# Substitutions in a nanobody against a YCII-related protein

The target is a YCII-related domain-containing protein from Cyanophyceae.

Target sequence: MPWFVKIEEGKVDKPTFDQYVPAHKAYIQDLIAKGHKARTGYWAEQRGGMLLFEAASKEEAEAIVADDPLVKHGCVNYQLYEWRIVME

Starting nanobody (VHH), numbered sequentially along the chain: DVQLVESGGGLVQPGGSLRLSCVASGFTFSSYEMGWVRQAPGKGLEWVSEIFTNGRTYYADSVKGRFAISRDNAKNTLYLQMNRLKPEDTAVYYCARGEGYDPEYDYAGQGTQVTVSS

This is the structural model for those sequences.
């Protein structure tokens, strides 16, 4: 399956962000259980992070990222890219 | 064996200053975001400030312009300079290591008491 990457930047203060962390964790666990091979992390240098995952199409990838509780509740801005692996 | 040991708290008059220190061990200090949280009597934890590995800082609105977070990676030490202290700054201050969703509470020290009172 094609790979996708969501690059995230935080929009809200830490207490507001933390309110949705449990829902976000459950969302990531569900993506893993469904075979999307999701990996998530945050930057050491600044607020923000990345979600890396597989999806069958760009349309599915867009639906996946729109369903993220952090996106649904306005906690992050993001950009979504199809990631084409050149070397491994 | 992550350890964070806070110090520098005390009793101070309103308008005064204190500098808190946090000595870290058991991990590569320079590789982690670090921060300060506080807990006032009878209240929950309140995030105060954080500093990232490249020196970028963030502050809660209640302390902006009065508090300054810094780090000395050579000494494995995090600092919080607190100026123009107010009675509402009275709390136990905890040093914390950043690890994404839950890191600040799993790797916090025992805290240092700051009391601002006339």
């Amino acid at each position: 399956m094609p790979w996708f990457v969501k690059i995230e930047e935080g929009k809200v203060d830490k207490p507001t962000f933390d309110q949705y962390v449990p829902a976000h964790k459950a969302y990531i666990q569900d993506l893993i259980a469904k075979g999307h091979k999701a990996r998530t992390g945050y930057w050491a240098e600044q607020r923000g992070g990345m979600l890396l995952f597989e999806a069958a199409s760009k349309e599915e990838a867009e639906a996946i990222v729109a369903d993220d509780p952090l996106v649904k509740h306005g906690c992050v801005n993001y950009q979504l890219y199809e990631w084409r692996i050149v070397m491994e | 064996d992550v350890q964070l040991v806070e110090s520098g708290g005390g009793l101070v008059q309103p308008g005064g200053s204190l500098r808190l220190s946090c000595v870290a061990s058991g991990f590569t200090f320079s590789s982690y975001e670090m921060g300060w949280v506080r807990q006032a009597p009878g209240k929950g934890l309140e995030w105060v400030s954080e500093i990232f590995t490249n020196g970028r800082t963030y502050y809660a609105d209640s302390v902006k312009g009065r508090f300054a977070i810094s780090r000395d990676n050579a000494k494995n030490t995090l600092y919080l300079q607190m100026n123009r202290l107010k009675p509402e700054d009275t709390a136990v201050y905890y040093c914390a290591r950043g690890e994404g969703y839950d890191p600040e509470y799993d790797y916090a020290g025992q805290g240092t008491q700051v009391t601002v009172s006339s």

All structures and binding effects here are computed predictions, with no experimental measurements behind them.

## Trial 1: T53M

In the binder's CDR2, T53 rests against target A44 and hydrogen bonds to its backbone through both backbone and side chain. What does T53M do?

Prediction: The predicted effect is negative, so the starting sequence remains the working design. No reliable bound structure emerges, leaving no contacts to explain the result.

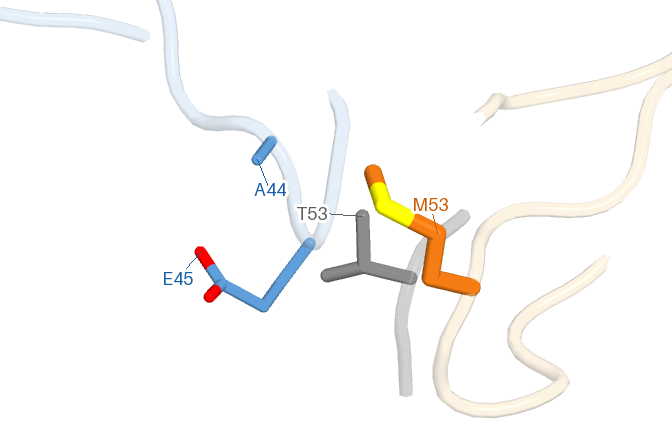
T53M beside target A44 and E45, with the old side chain gray, the new one orange and target residues blue. Throughout, dashed lines are the polar contacts of just the one model drawn; the text counts only contacts that most of the models share.

## Trial 2: N54S

Binder N54, also in CDR2, touches target E45 and hydrogen bonds to its backbone. How does N54S compare?

Prediction: This substitution has a positive predicted effect and joins the working design. Serine keeps both interactions, while binder Y101 gains a hydrogen bond to target T40. The shorter polar side chain may satisfy E45 while letting the binder settle differently.

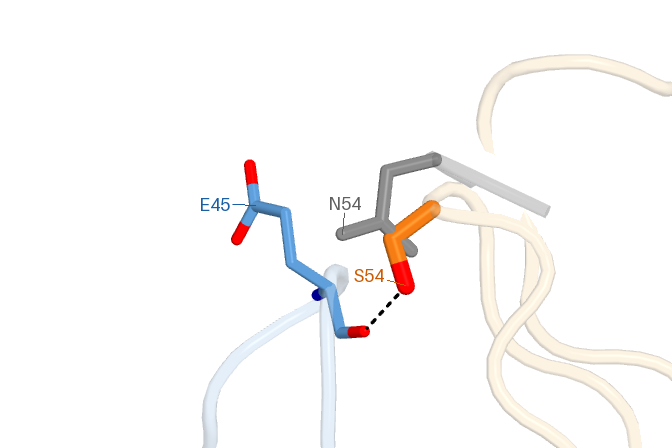
N54S next to target E45.

## Trial 3: T53D

Binder T53 offers its hydroxyl to the backbone of target A44. What follows from T53D?

Prediction: The predicted effect is strongly negative, and threonine stays. The complex cannot be modelled with confidence. A short, charged side chain may be poorly suited to lying against the target's backbone.

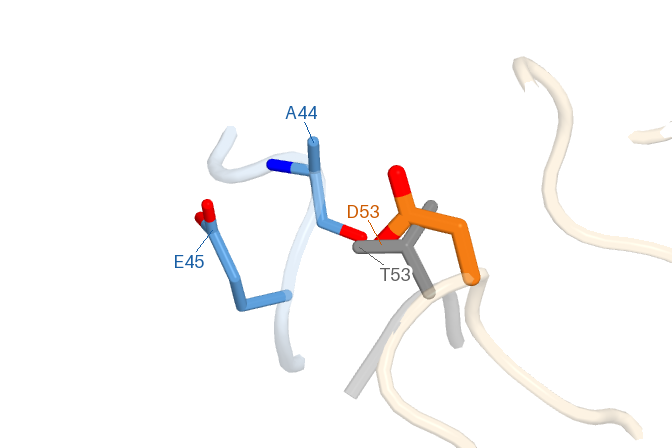
T53D with target A44 and E45.

## Trial 4: G100N

Binder G100, in the loop corresponding to CDR3, hydrogen bonds through its backbone to target Y42. Does adding a side chain with G100N matter?

Prediction: The predicted effect is about neutral, so glycine remains. Asparagine lies against Y42 without that bond. Binder Y101 gains contact with Y42 and a backbone hydrogen bond to target K25, but loses its bond to target T40. These changes may cancel.

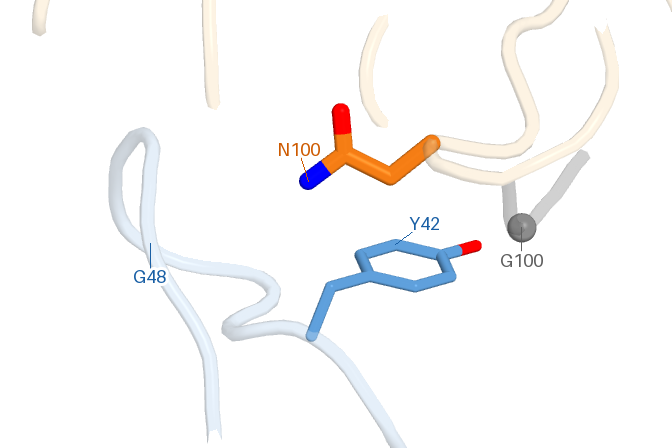
G100N near target Y42 and G48, with the old binder overlaid on the new pose.

## Trial 5: Y58E + Y105Q

Binder Y58, in CDR2, leans on target R47 and hydrogen bonds to its backbone, while binder Y105 touches target K14. What comes of Y58E + Y105Q?

Prediction: Little changes in predicted binding, and neither substitution is kept. E58 forms a salt bridge with R47, whereas Q105 has no lasting partner. Binder G100 loses its bond to target Y42, and binder D61 no longer sits near the like charge of target D13. Gains plausibly offset losses.

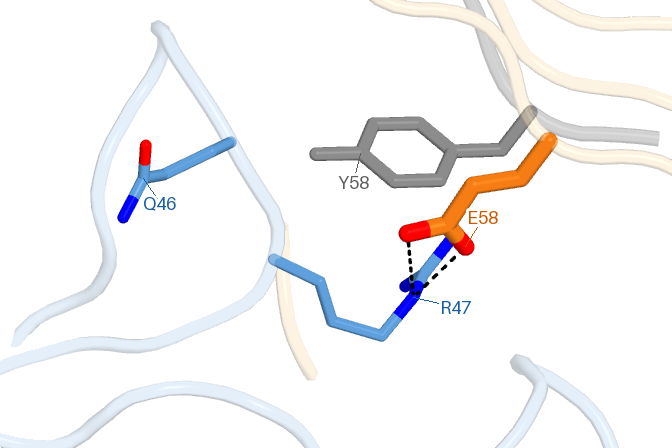
Y58E beside target Q46 and R47.

## Trial 6: G100Y

Binder G100 meets target Y42 through a backbone hydrogen bond alone. How does the bulky G100Y fare?

Prediction: The predicted effect is positive, and Y100 is carried forward. Tyrosine nestles among target F17, Y42, R47 and G48, hydrogen bonding to the G48 backbone. Binder W47 also reaches target D13 and the binder's Y101 backbone bonds to target K25, although binder F52 leaves target A44. A sizeable uncharged side chain probably fills space that glycine leaves empty.

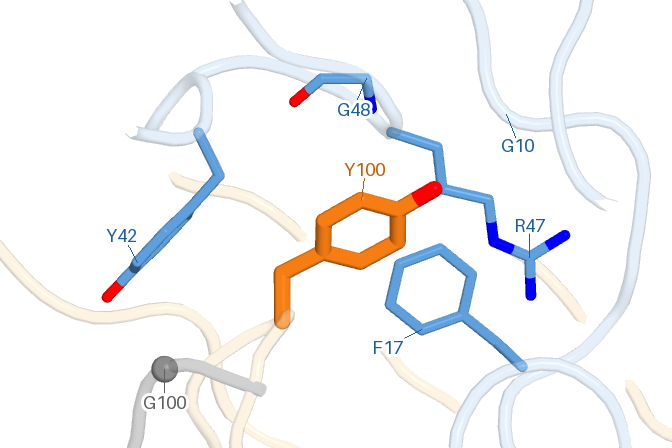
G100Y among target F17, Y42, R47 and G48, with the old binder overlaid on the new pose.

## Trial 7: F52L

In CDR2, binder F52 lies across target E45, Q46 and R47. What happens with F52L, which is hydrophobic but has no ring?

Prediction: A strongly negative effect is predicted, and F52 stays. Leucine reaches only Q46, and binder T53 loses its packing and backbone pairing with target A44. The broad ring seems to cover this target loop and hold its own neighbour in position.

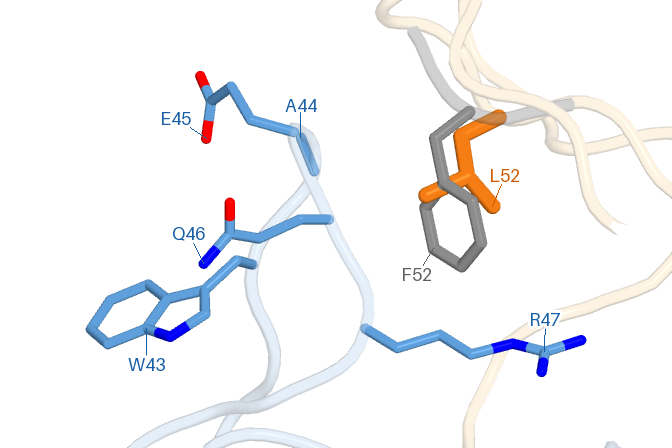
F52L against the target loop from W43 to R47.

## Trial 8: F52N

The same binder ring spans target E45 to R47. What does the polar substitution F52N bring?

Prediction: Here too the predicted effect is strongly negative, leaving the working design unchanged. No dependable docking arrangement is found. Like leucine, asparagine presumably lacks the wide, flat surface this loop favors.

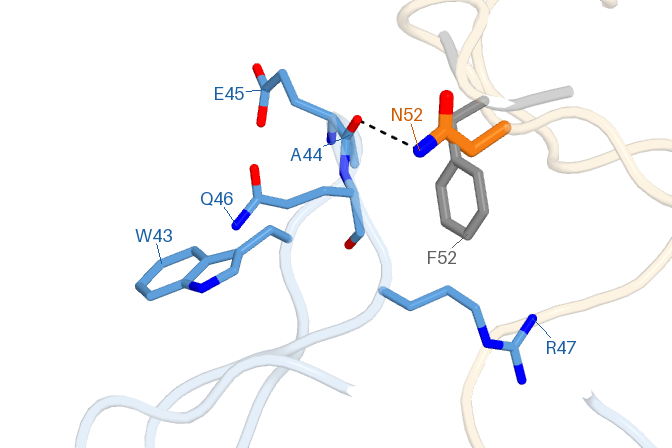
F52N with target residues W43 through R47.

## Trial 9: T53L + Y58D

Binder T53 hydrogen bonds with target A44, and binder Y58 rests on target R47. How does T53L + Y58D compare?

Prediction: The pair is dropped, as its predicted effect is strongly negative. The binder's placement is too uncertain to reveal contacts, and neither substitution can be blamed alone.

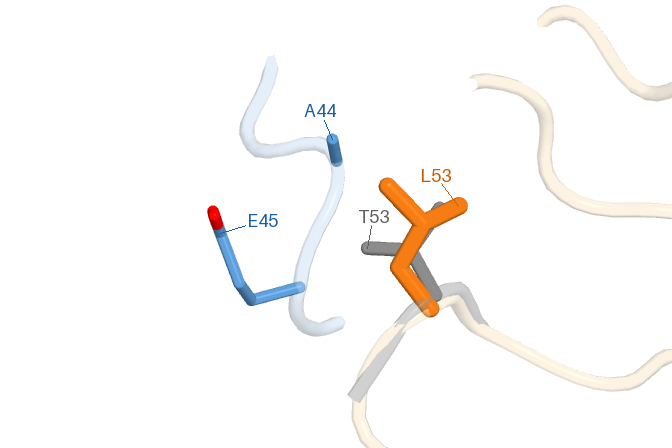
T53L near target A44 and E45.

## Trial 10: Y100K

Binder Y100 touches target F17, Y42, R47 and G48. What is the effect of Y100K?

Prediction: It is predicted to be negative, so tyrosine remains. Lysine keeps F17 and Y42 but gives up R47 and G48, and binder P103 loses contact with target D18. A positive charge may be unwelcome so near R47.

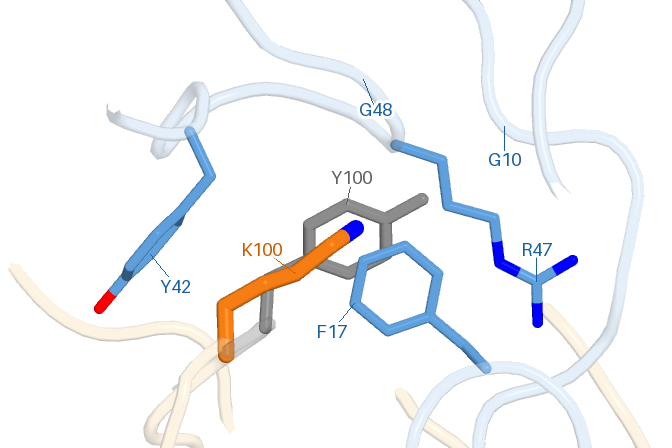
Y100K among target F17, Y42, R47 and G48.

## Trial 11: D102Y + Y105L

Target K14 hydrogen bonds to the backbone of binder D102 and touches binder Y105. What does D102Y + Y105L do?

Prediction: Together they have a strongly negative predicted effect and are discarded. Y102 only grazes target V21, and L105 makes no persistent contact. Binder G98 and E99 pick up target Y42, but binder W47 leaves target D13 and P15, and binder Y101 loses its bond to target K25. This suggests a shifted interface, with each substitution's share unknown.

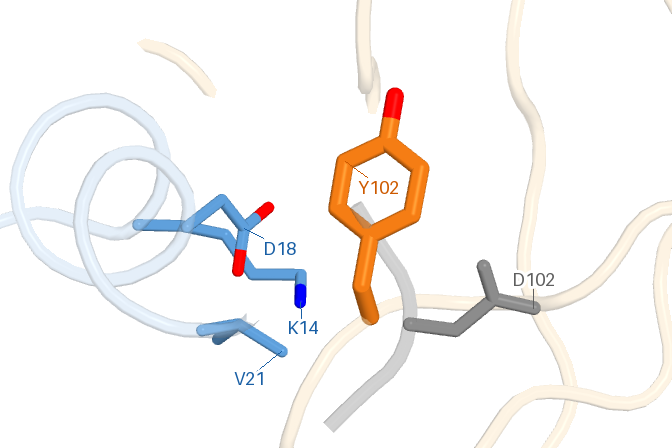
D102Y with target K14, D18 and V21.

## Trial 12: Y105E

Binder Y105 sits against target K14. How does an acidic side chain, Y105E, fare there?

Prediction: The predicted effect is strongly negative, and Y105 stays. Glutamate forms no stable contact, even with K14. Binder E99 gains a hydrogen bond to target Y42, while binder Y101 loses one to target K25. Extra negative charge may be unfavorable in an already acidic loop that faces target D18.

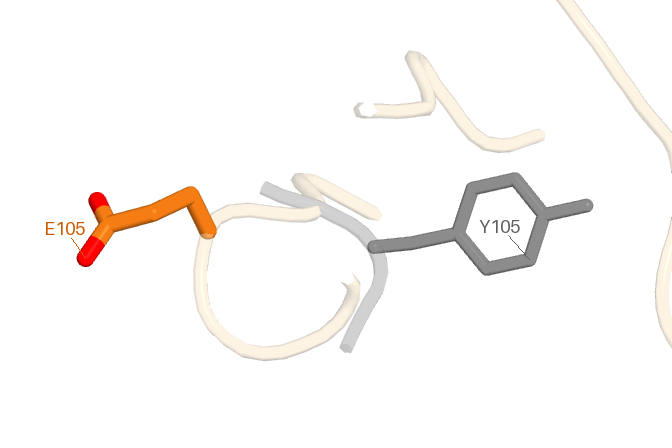
Y105E with the old binder overlaid on the new pose and no target residue near enough to draw.

## Trial 13: T53M

Binder T53 still hydrogen bonds with target A44, but the working design now includes S54 and Y100. What does T53M do in this setting?

Prediction: This time the predicted effect is roughly neutral, and threonine is retained. Methionine preserves the packing and backbone pairing with A44, and binder Y58 gains a hydrogen bond to the target's R47 backbone. The threonine hydroxyl appears dispensable here, and the contrast with trial 1 suggests that tolerance depends on the rest of the interface.

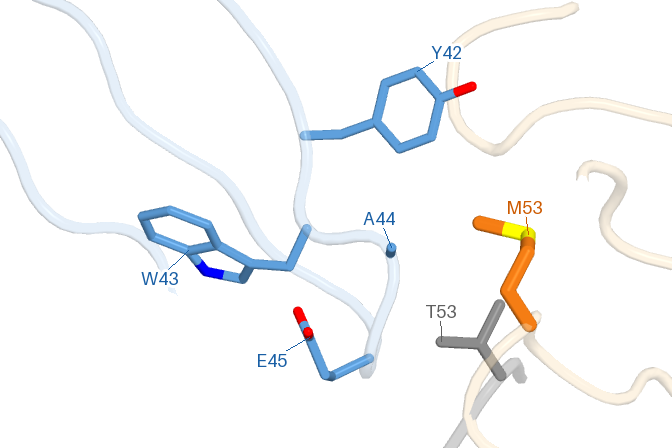
T53M beside target Y42, W43, A44 and E45.

## Trial 14: Y100Q

Binder Y100 contacts target F17, Y42, R47 and G48, with a hydrogen bond to the G48 backbone. What follows from Y100Q?

Prediction: Predicted binding is essentially unchanged, and the working design keeps tyrosine. Glutamine touches only Y42, so the contacts do not explain the tie. An aromatic ring is apparently optional at this position.

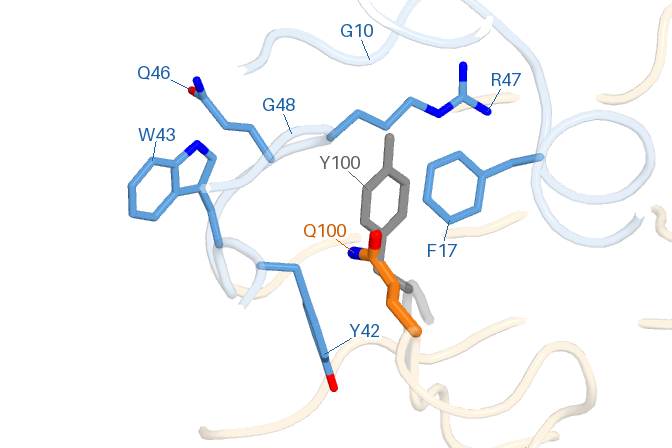
Y100Q among target residues including F17, Y42, R47 and G48.

## Trial 15: P103K

Binder P103 rests on D18 and V21 in a helical part of the target. What happens with P103K?

Prediction: Proline stays, because the predicted effect is strongly negative. Lysine touches D18 without a salt bridge and misses V21. Binder Y101 loses target H24 and K25, although binder E33 gains target Y42. The compact, rigid proline may both fit this surface and shape the loop that presents Y101.

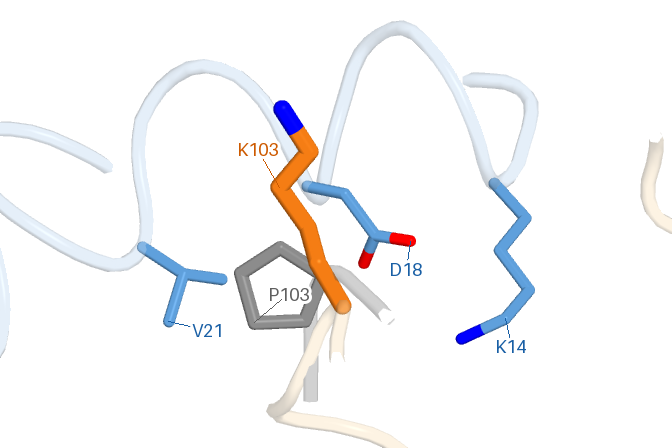
P103K facing target K14, D18 and V21.

## Trial 16: T53E + Y100W

Binder T53 pairs with target A44, while binder Y100 sits among target F17, Y42, R47 and G48. How does T53E + Y100W fare?

Prediction: The computed effect is strongly negative, and both are set aside. No trustworthy complex is obtained. An acid at position 53 recalls trial 3, but the bulk of tryptophan could also be responsible.

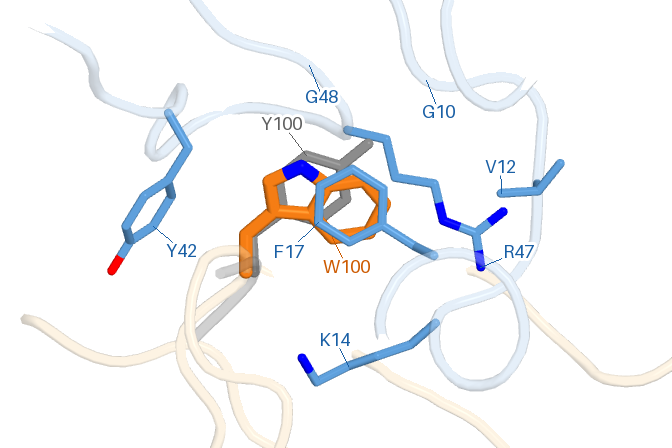
Y100W with target residues including K14, F17, Y42 and R47.

## Trial 17: T53M + Y105K

Binder T53 hydrogen bonds with target A44, and binder Y105 touches target K14. What comes of T53M + Y105K?

Prediction: A positive effect is predicted, and both substitutions enter the working design. M53 keeps the packing and backbone pairing with A44, while K105 has no consistent target partner. Binder D102 forms a salt bridge with target K25, which loses its bond to binder Y101. New hydrogen bonds join binder E99 to target Y42 and binder Y58 to the target's R47 backbone.

Since T53M alone is neutral in trial 13, the gain likely comes from Y105K or the combination. Lysine may act indirectly by tempering the loop's negative charge, which would fit the opposite result with glutamate.

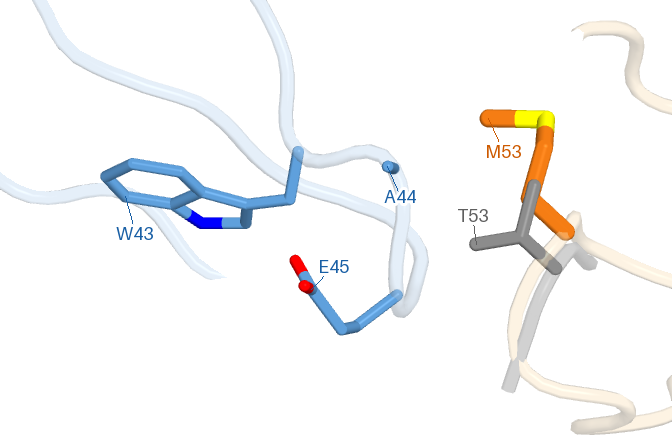
T53M alongside target W43, A44 and E45.

## Trial 18: Y59R + Y101F

Binder Y59, in CDR2, just brushes target D13. Binder Y101 hydrogen bonds to target E8 and fits against target F17, H24, G41, Y42 and L70. What does Y59R + Y101F do?

Prediction: The predicted effect is strongly negative, so both tyrosines remain. R59 finds no lasting contact. F101 loses E8, F17 and L70 while gaining a backbone hydrogen bond to target K25. Binder W47, E99 and Y100 lose target K14, Y42 and G48, respectively. The Y101 hydroxyl may anchor its ring, though this trial cannot separate the two substitutions.

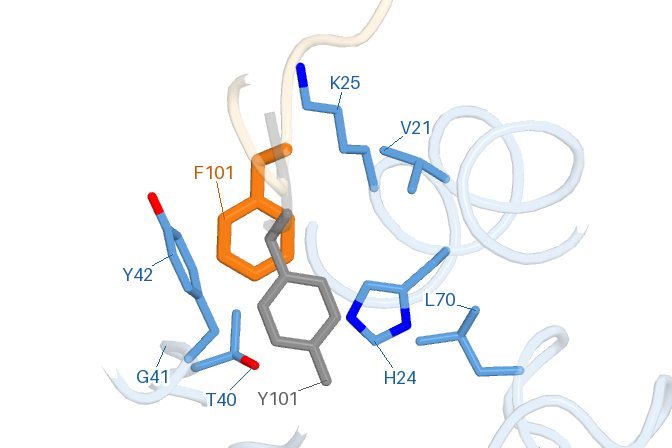
Y101F among target residues including H24, K25, G41, Y42 and L70.

## Trial 19: F52L

Binder F52 still covers target E45, Q46 and R47, now with M53 as its neighbour. How does F52L compare here?

Prediction: Once again the predicted effect is strongly negative, and phenylalanine is kept. Leucine touches only Q46, binder M53 loses its backbone pairing with target A44, and binder E99 loses its bond to target Y42. The echo of trial 7 supports the idea that the ring positions CDR2.

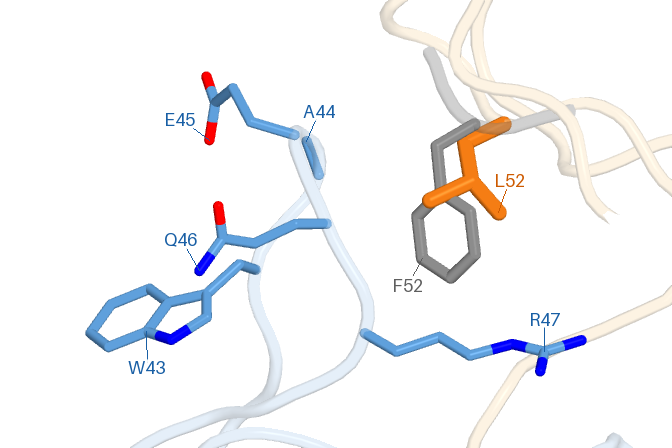
F52L beside target residues W43 through R47.

## The final design and what the target favors

The best design comes from trial 17 and carries T53M + N54S + G100Y + Y105K. Relative to the start, the predicted effect is strongly positive, and the interface is modelled with moderate confidence.

Final sequence: DVQLVESGGGLVQPGGSLRLSCVASGFTFSSYEMGWVRQAPGKGLEWVSEIFMSGRTYYADSVKGRFAISRDNAKNTLYLQMNRLKPEDTAVYYCARGEYYDPEKDYAGQGTQVTVSS

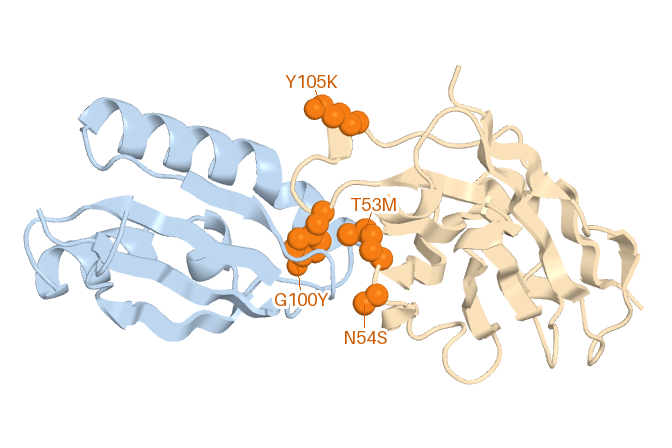
The final complex, with the target pale blue, the binder pale orange and side chains that differ from the start as orange spheres.

Along the target's A44 to R47 loop, the predictions favor a binder with an aromatic ring at 52, backbone pairing at 53 and a small polar serine at 54. Binder E50 and Y58 engage target R47, and binder R56 hydrogen bonds to target Q46.

Around target F17 and Y42, they favor a sizeable uncharged binder residue at 100, either tyrosine or glutamine, and probably tyrosine at 101 to reach target E8. Binder P103 suits target D18 and V21, while framework W47 covers target D13 to P15. Binder D102 and D106 form salt bridges with target K25 and K14, respectively. Lysine is favored at binder position 105, at least alongside M53, despite lacking a stable contact.

In the binder, the predictions argue against shrinking F52, placing lysine at 100 or 103, and introducing an acid at 53 or 105.